# Supplementary Note: Swaps in a Nanobody Facing a Sulfur Carrier Protein

One lysine stands out at this site, the only positively charged residue in a patch that is otherwise hydrophobic, polar or acidic. It belongs to the molybdopterin synthase sulfur carrier subunit from Dacini, a small protein that supplies sulfur for building the molybdenum cofactor; the sequence used may be one domain of it. The binder is a nanobody.

Target sequence: MSCVAEDNLVEVKVLFFAKAREISGLSSTTFITEQHIHVSKLLNQICQKFAVDSIRDSCVIAINECYCDNLVNLQEGDEVAIIPAISGG

Starting nanobody: QVQLVESGGGLVQAGGSLKVSCAASGRASRINVMAWFRQAPGKEREFVSGIRKDGSTYYADSVKGRFTISRDNTKNTVSLQMDSLKPEDTAVYYCAADLNVPIGIEYSEVYDYWGQGTQVTVSS

The two are predicted to dock like this:
Amino acid sequence: MSCVAEDNLVEVKVLFFAKAREISGLSSTTFITEQHIHVSKLLNQICQKFAVDSIRDSCVIAINECYCDNLVNLQEGDEVAIIPAISGG
Amino acid sequence: QVQLVESGGGLVQAGGSLKVSCAASGRASRINVMAWFRQAPGKEREFVSGIRKDGSTYYADSVKGRFTISRDNTKNTVSLQMDSLKPEDTAVYYCAADLNVPIGIEYSEVYDYWGQGTQVTVSS
């Protein structure tokens, strides 16, 4: 089993909406993470660091207003939105 | 990405003082928060003190007024000056760091980087 090489780090802007904003107490924050990252890992990191674990399974990520659920290539200054699922629809 | 090495632990008599230090290497300039945790035999790891890159400091109630955390951002080192030591301060002291400013800096699970620890023993 080979070790994964370390990736470049990028700083993104995380935006918290609805319940995520209420629970974290933040509307936005900066976040340093891996440039090449799976959306599920990114969501886990953000929820763990900013105290929104309780709603993690109901949240989706939008990056620069595009919904993603796979591997992404982040750029410096990208906007990463944490959006709780809307009950009812 | 970041390696942490503690130093300065040892044996000291109750009422005495000791300073522990932690040097960060690798991509250490990206570190935003550094913290000290400790673990006594048979106990859970507990938060001692933390310091952000902007100089904001945090202390557990049990050490407030006795311990002083400081940080040198140019050398990427954090130090913990421990005064008025008590036998219950005996523990392995761990340096921890994170690139971000997590909510709940007193929780060990929010830190990505850890040192191997340095033993502090306070004798009566």

Both chains are numbered sequentially, so the nanobody numbers follow no antibody scheme. The lysine is K49, in a helical stretch with the target's Q48 and F50. Beside it lie strand residues L9, F31 and I32, then the acidic loop residues E6 and D7.

In the starting model, the binder's CDR3 does most of the work. D98 and D112 form salt bridges with K49, L99 packs against L9 and I32, and N100 packs on F31 and I32 while its side chain hydrogen-bonds to the backbone of I32. I103 packs on S24, F50 and A51. The backbones of I103 and V110 hydrogen-bond to K49, and that of E109 to Q48. From CDR1, R27 reaches L9 and the backbone of D7, and R30 rests on I32.

Everything below, structures and outcomes alike, is computed from predicted complexes and not measured; whether any design binds in reality is unknown.

## N100Y + D112Y

Here N100Y + D112Y is examined. Binding to the target is predicted to be strongly diminished by it, so the starting design remains the incumbent. N100 had packed on F31 and I32 and hydrogen-bonded to the I32 backbone; D112 had paired with K49. With both replaced by tyrosine, the model no longer settles on a placement. A likely contributor is the lost negative charge opposite K49, though the pair cannot be separated.

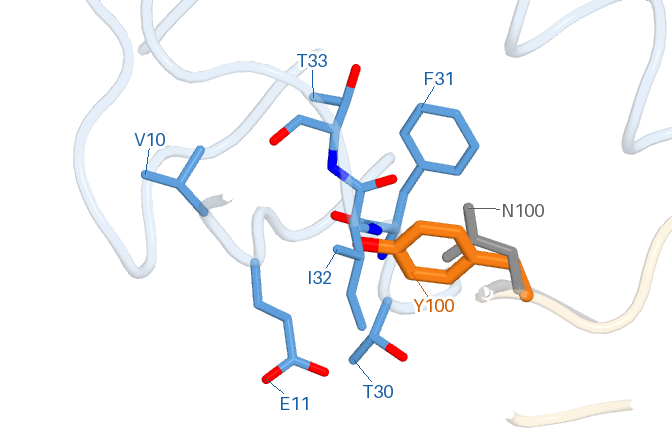
N100Y, with the old side chain in gray, the new one in orange and target residues including F31 and I32 in blue, the variant laid onto the earlier pose. Throughout, dashed lines are the polar contacts of just the one model drawn; only those that persist from model to model count as bonds in the text.

## G104H

G104H vs. the incumbent (predicted binding): advantage to the variant, which becomes the new incumbent. G104 sits in CDR3 and has no steady contact with the target. H104 makes only a light one, with A51. Histidine supplies a side chain where glycine has none, which may help, but so slight a contact explains little. As a lone swap, it does own the predicted gain.

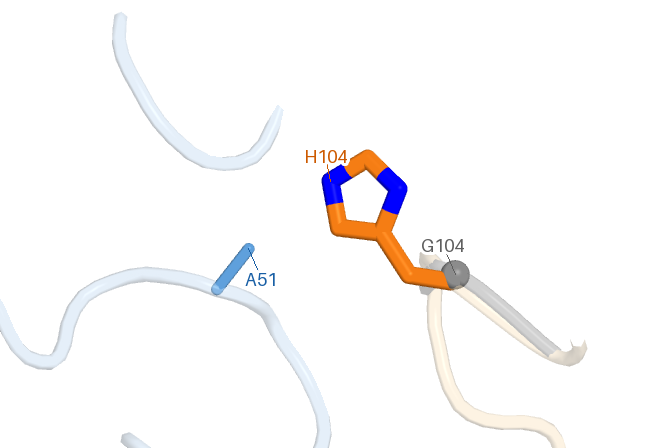
G104H beside the target's A51.

## L99I + P102I + D112N

For L99I + P102I + D112N, the annotation reads: probably a much worse binder, per the model. H104 stays in place, and the incumbent is kept. L99 had packed on L9 and I32, P102 on K49, and D112 had held its salt bridge with K49. None of these contacts can be read with confidence in the variant. Asparagine is close to aspartate in size but uncharged, so losing the attraction to K49 is a plausible part of the cause.

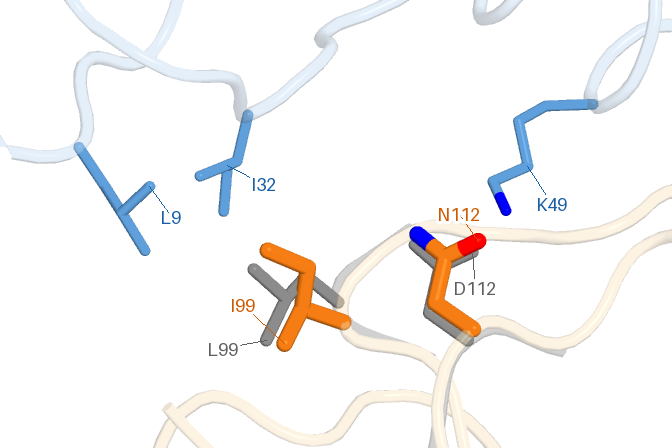
L99I and D112N, with the target's L9, I32 and K49.

## R27N + D98E + N100L

Tried R27N + D98E + N100L; binding to the target drops sharply, per model, and the incumbent stands. R27 had reached L9 and the backbone of D7, D98 had packed on and paired with K49, and N100 had joined hydrophobic packing to a hydrogen bond. The variant has no dependable pose. Leucine cannot make the side-chain hydrogen bond that N100 gave to I32, which may contribute; D98E keeps its charge but is longer. The three effects remain entangled.

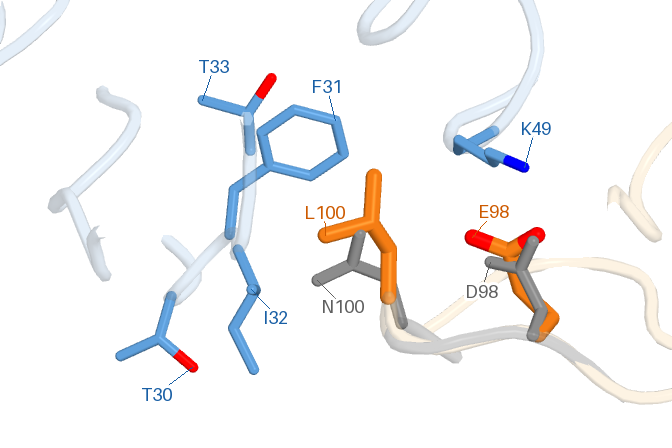
N100L and D98E near the target's F31, I32 and K49, the variant laid onto the earlier pose.

## E106Y + Y107R + Y111F

Here E106Y + Y107R + Y111F is examined. Binding to the target is much diminished by it in the prediction, and the incumbent carries on. All three positions lie in CDR3, yet none has a steady target contact beforehand, and the variant's own placement is uncertain. The contacts therefore do not explain the result. An effect on the loop's own shape is possible, but nothing here shows it.

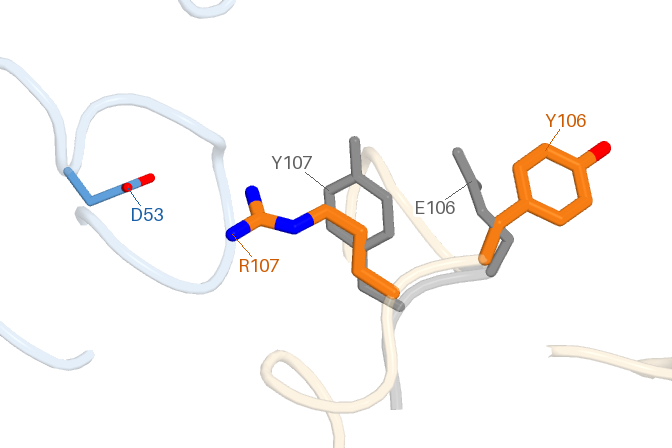
Y107R and E106Y, with the target's D53.

## D98L + I103V + H104W

D98L + I103V + H104W vs. the incumbent (predicted binding): large advantage to the incumbent. D98 had paired with K49, I103 had packed on S24, F50 and A51, and H104 had lightly touched A51. The model gives the variant no reliable arrangement. Leucine has no charge to offer K49, a reasonable suspect, although the smaller valine and bulkier tryptophan arrive with it.

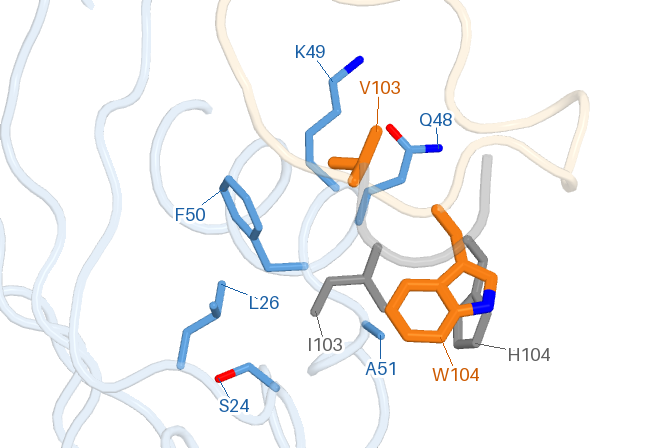
I103V and H104W around the target's S24, K49, F50 and A51, the variant laid onto the earlier pose.

## R30Y + V101G

For R30Y + V101G, the annotation reads: probably a neutral change. The incumbent is retained. In it, R30 packs on both L9 and I32; Y30 keeps only I32. G101 touches F50 as lightly as V101 did, and R27 loses its hydrogen bond to the D7 backbone. The aromatic ring may suit hydrophobic I32 well enough to offset these losses, but the pair does not prove it.

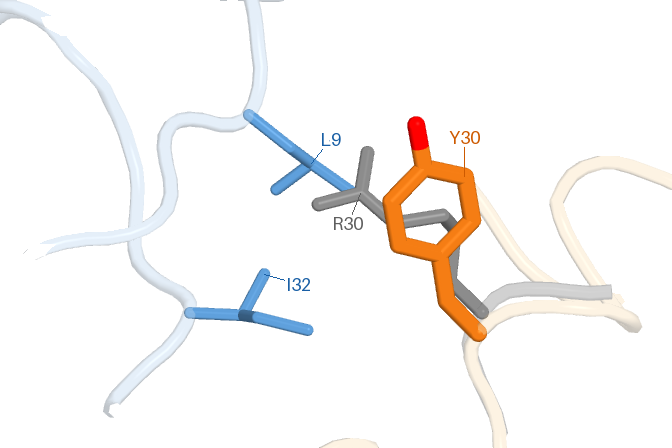
R30Y beside the target's L9 and I32.

## L99F + E109N + V110S

Tried L99F + E109N + V110S; binding to the target holds steady, per model, and the incumbent is unchanged. F99 still packs on L9 and I32. N109 and S110 keep the hydrogen bonds to Q48 and K49, respectively. That is understandable, since the binder's backbone makes these bonds, not the swapped side chains. Elsewhere, N100 gains packing on K49 while Q1 loses L9.

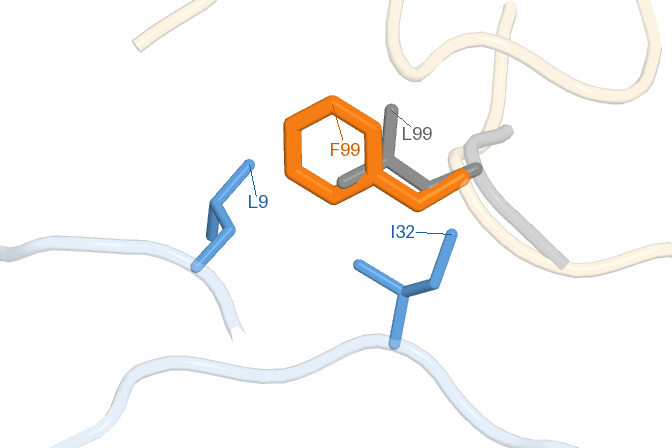
L99F against the target's L9 and I32.

## R30W + I103L + E109D

Here R30W + I103L + E109D is examined. Binding to the target is predicted to be enhanced by it, and the trio is carried forward alongside H104. W30 packs on L9 and I32, as R30 did. L103 keeps S24, F50 and the backbone bond with K49 but gives up A51, and D109 preserves the backbone bond to Q48. Q1 no longer packs on L9. Tryptophan's large aromatic surface plausibly suits the L9 and I32 patch better than a charged arginine, but no single swap can claim the gain.

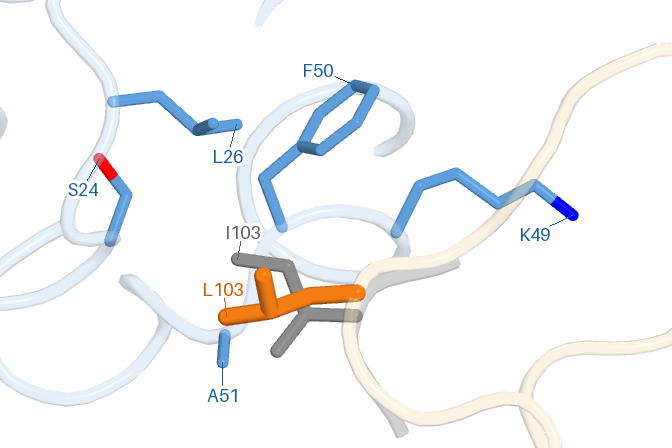
I103L, with the target's S24, K49, F50 and A51.

## N100Q + D109P + D112L

N100Q + D109P + D112L vs. the incumbent (predicted binding): large advantage to the incumbent. N100 had bonded to the I32 backbone, D109 had made its backbone bond to Q48, and D112 had paired with K49. Afterwards no pose can be trusted. Glutamine stays polar but is longer than asparagine, while leucine removes D112's charge; that lost charge is one likely factor among three changes.

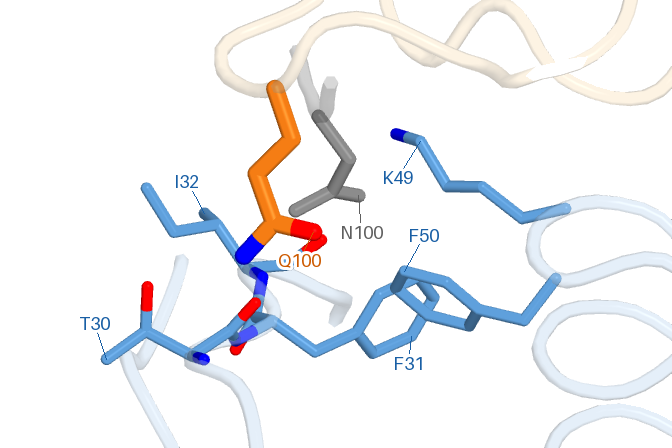
N100Q near the target's F31, I32 and K49.

## D98S + P102Y + D112E

For D98S + P102Y + D112E, the annotation reads: probably a much worse binder. The incumbent holds its place. D98 and D112 had both formed salt bridges with K49, which P102 had only brushed. The variant's contacts cannot be read reliably. Serine drops one of the two charges facing K49, a plausible cause; glutamate retains the other on a longer side chain.

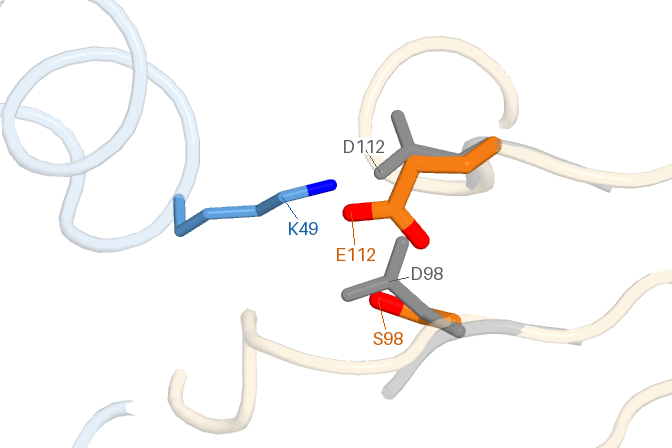
D112E and D98S facing the target's K49, the variant laid onto the earlier pose.

## D98Y + L103V

Tried D98Y + L103V; binding to the target falls steeply, per model, leaving the incumbent in place. D98 had packed on K49 and paired with it, while L103 had packed on S24 and F50. The predicted placement becomes uncertain. Tyrosine lacks aspartate's negative charge, and that probably matters here, though valine's smaller side chain may also cost packing.

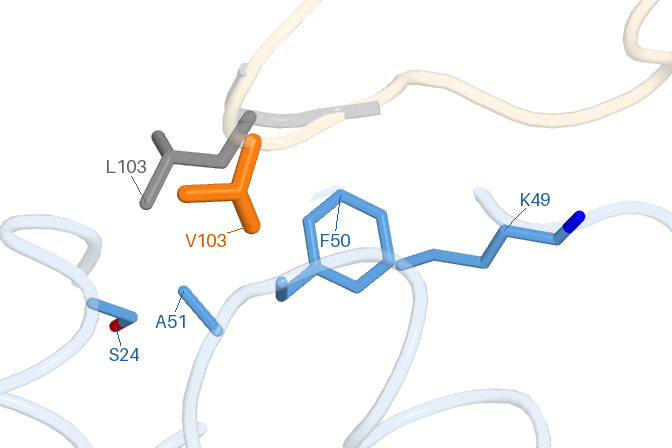
L103V by the target's S24, K49, F50 and A51, the variant laid onto the earlier pose.

## L99G

Here L99G is examined. Binding to the target is strongly diminished by it, according to the model, and the incumbent survives. L99 had packed on L9 and I32; with glycine, no placement is convincing. Glycine has no side chain to fill that hydrophobic contact, the most likely reason. With nothing else altered, the predicted loss belongs to this swap.

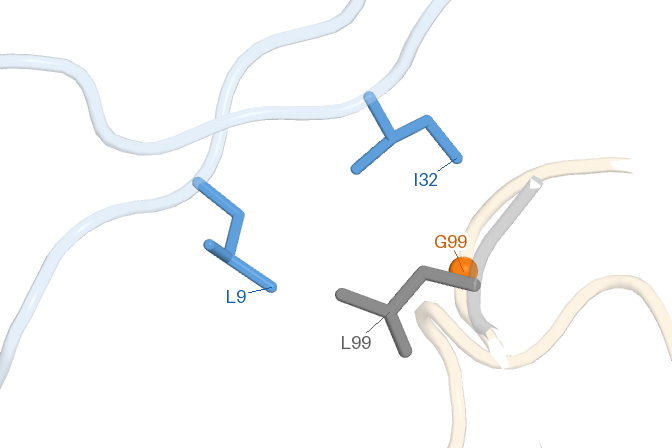
L99G opposite the target's L9 and I32.

## W30M + L99I + D112E

W30M + L99I + D112E vs. the incumbent (predicted binding): large advantage to the incumbent. M30 retains L9 but loses I32, I99 retains I32 but loses L9, and E112 has no steady contact where D112 had paired with K49. R27 shifts its salt bridge from E6 to D7 and loses its bond to the D7 backbone; N100 gains packing on K49. The combined loss of hydrophobic packing and a salt bridge fits the decline, without assigning shares.

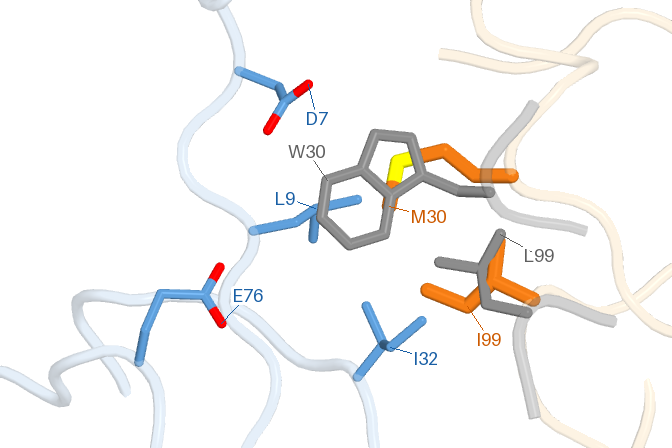
W30M and L99I, with the target's D7, L9 and I32.

## W30Y + R52K + L99F

For W30Y + R52K + L99F, the annotation reads: probably a neutral change, so the incumbent stays. Y30 and F99 both still pack on L9 and I32. Position 52, in CDR2, has no steady target contact as either arginine or lysine. Aromatic rings appear able to serve this hydrophobic patch from both positions, which fits the level result.

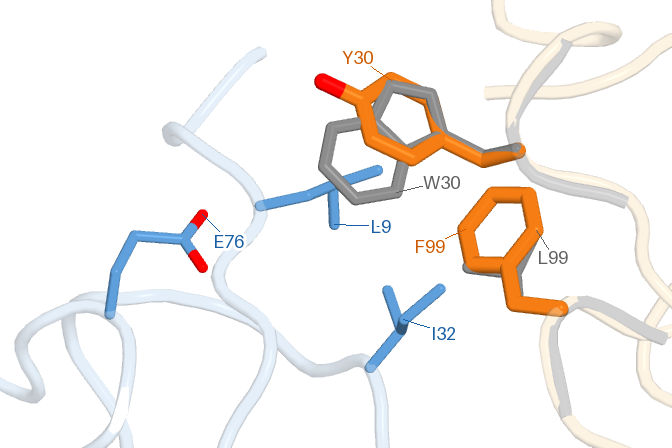
W30Y and L99F against the target's L9 and I32.

## V33I + S56T

Tried V33I + S56T; binding to the target rises, per model, and the pair joins the incumbent. Position 33 is in CDR1 and 56 in CDR2, and neither has a steady target contact before or after. The contacts offer no explanation. Both swaps add a little bulk, which might subtly affect the binder's own packing, but that is conjecture.

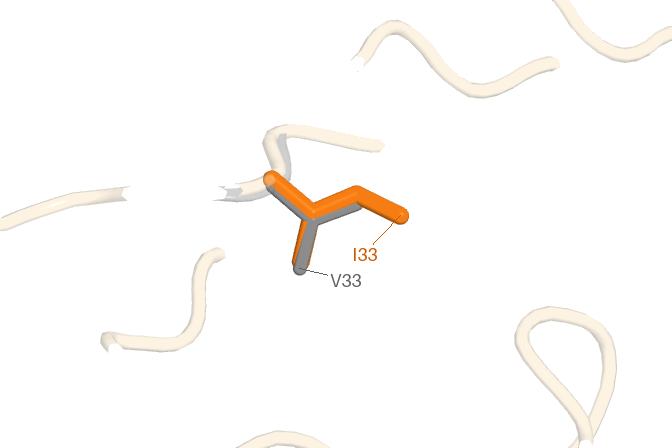
V33I, with no target residue close enough to be drawn.

## The overall best

The last incumbent is the best design overall, predicted to be far better than the start. It carries R30W, V33I, S56T, I103L, G104H and E109D, and its modelled interface is confident.

Final nanobody: QVQLVESGGGLVQAGGSLKVSCAASGRASWINIMAWFRQAPGKEREFVSGIRKDGTTYYADSVKGRFTISRDNTKNTVSLQMDSLKPEDTAVYYCAADLNVPLHIEYSDVYDYWGQGTQVTVSS

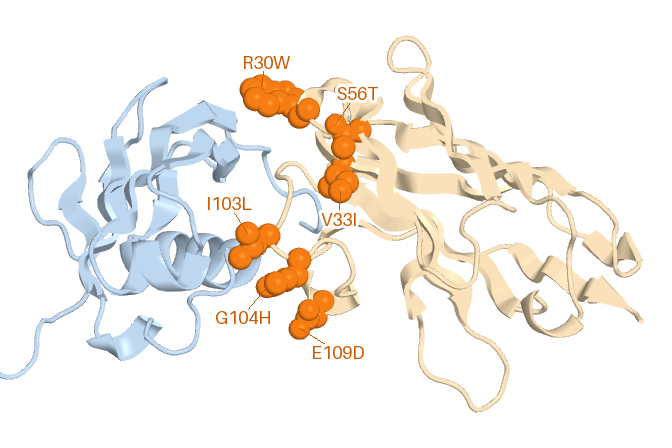
The whole final complex, with the target pale blue, the binder pale orange and the side chains that differ from the start shown as orange spheres.

## What this target wants from a binder

The predictions favor negative charge facing K49, supplied by aspartate at both 98 and 112. Uncharged replacements at either position accompany large predicted losses, and so does the longer glutamate, but always alongside other swaps.

Against L9 and I32, position 99 wants a substantial hydrophobic side chain. Leucine serves, phenylalanine appears tolerated, and glycine alone is very costly; isoleucine appears only in combinations that fare badly. Position 30 seems to suit aromatics: tryptophan arrives with a gain and tyrosine in neutral sets, while methionine appears in a poor one.

N100 is best kept, since tyrosine, leucine and glutamine all occur in much weaker designs, though never alone. At 103, leucine or isoleucine looks preferable to valine for packing near S24 and F50. R27 offers the acidic E6 and D7 a positive charge worth keeping, though its one replacement came in company.

At 109 and 110, the backbone makes the contact, so several side chains pass; proline at 109 is a risk, seen only in a poor combination. Histidine at 104 is a predicted gain in its own right. Finally, residues without target contacts are not automatically free to change: swaps at 106, 107 and 111 coincide with a large predicted loss, and those at 33 and 56 with a gain, neither explained by the contacts.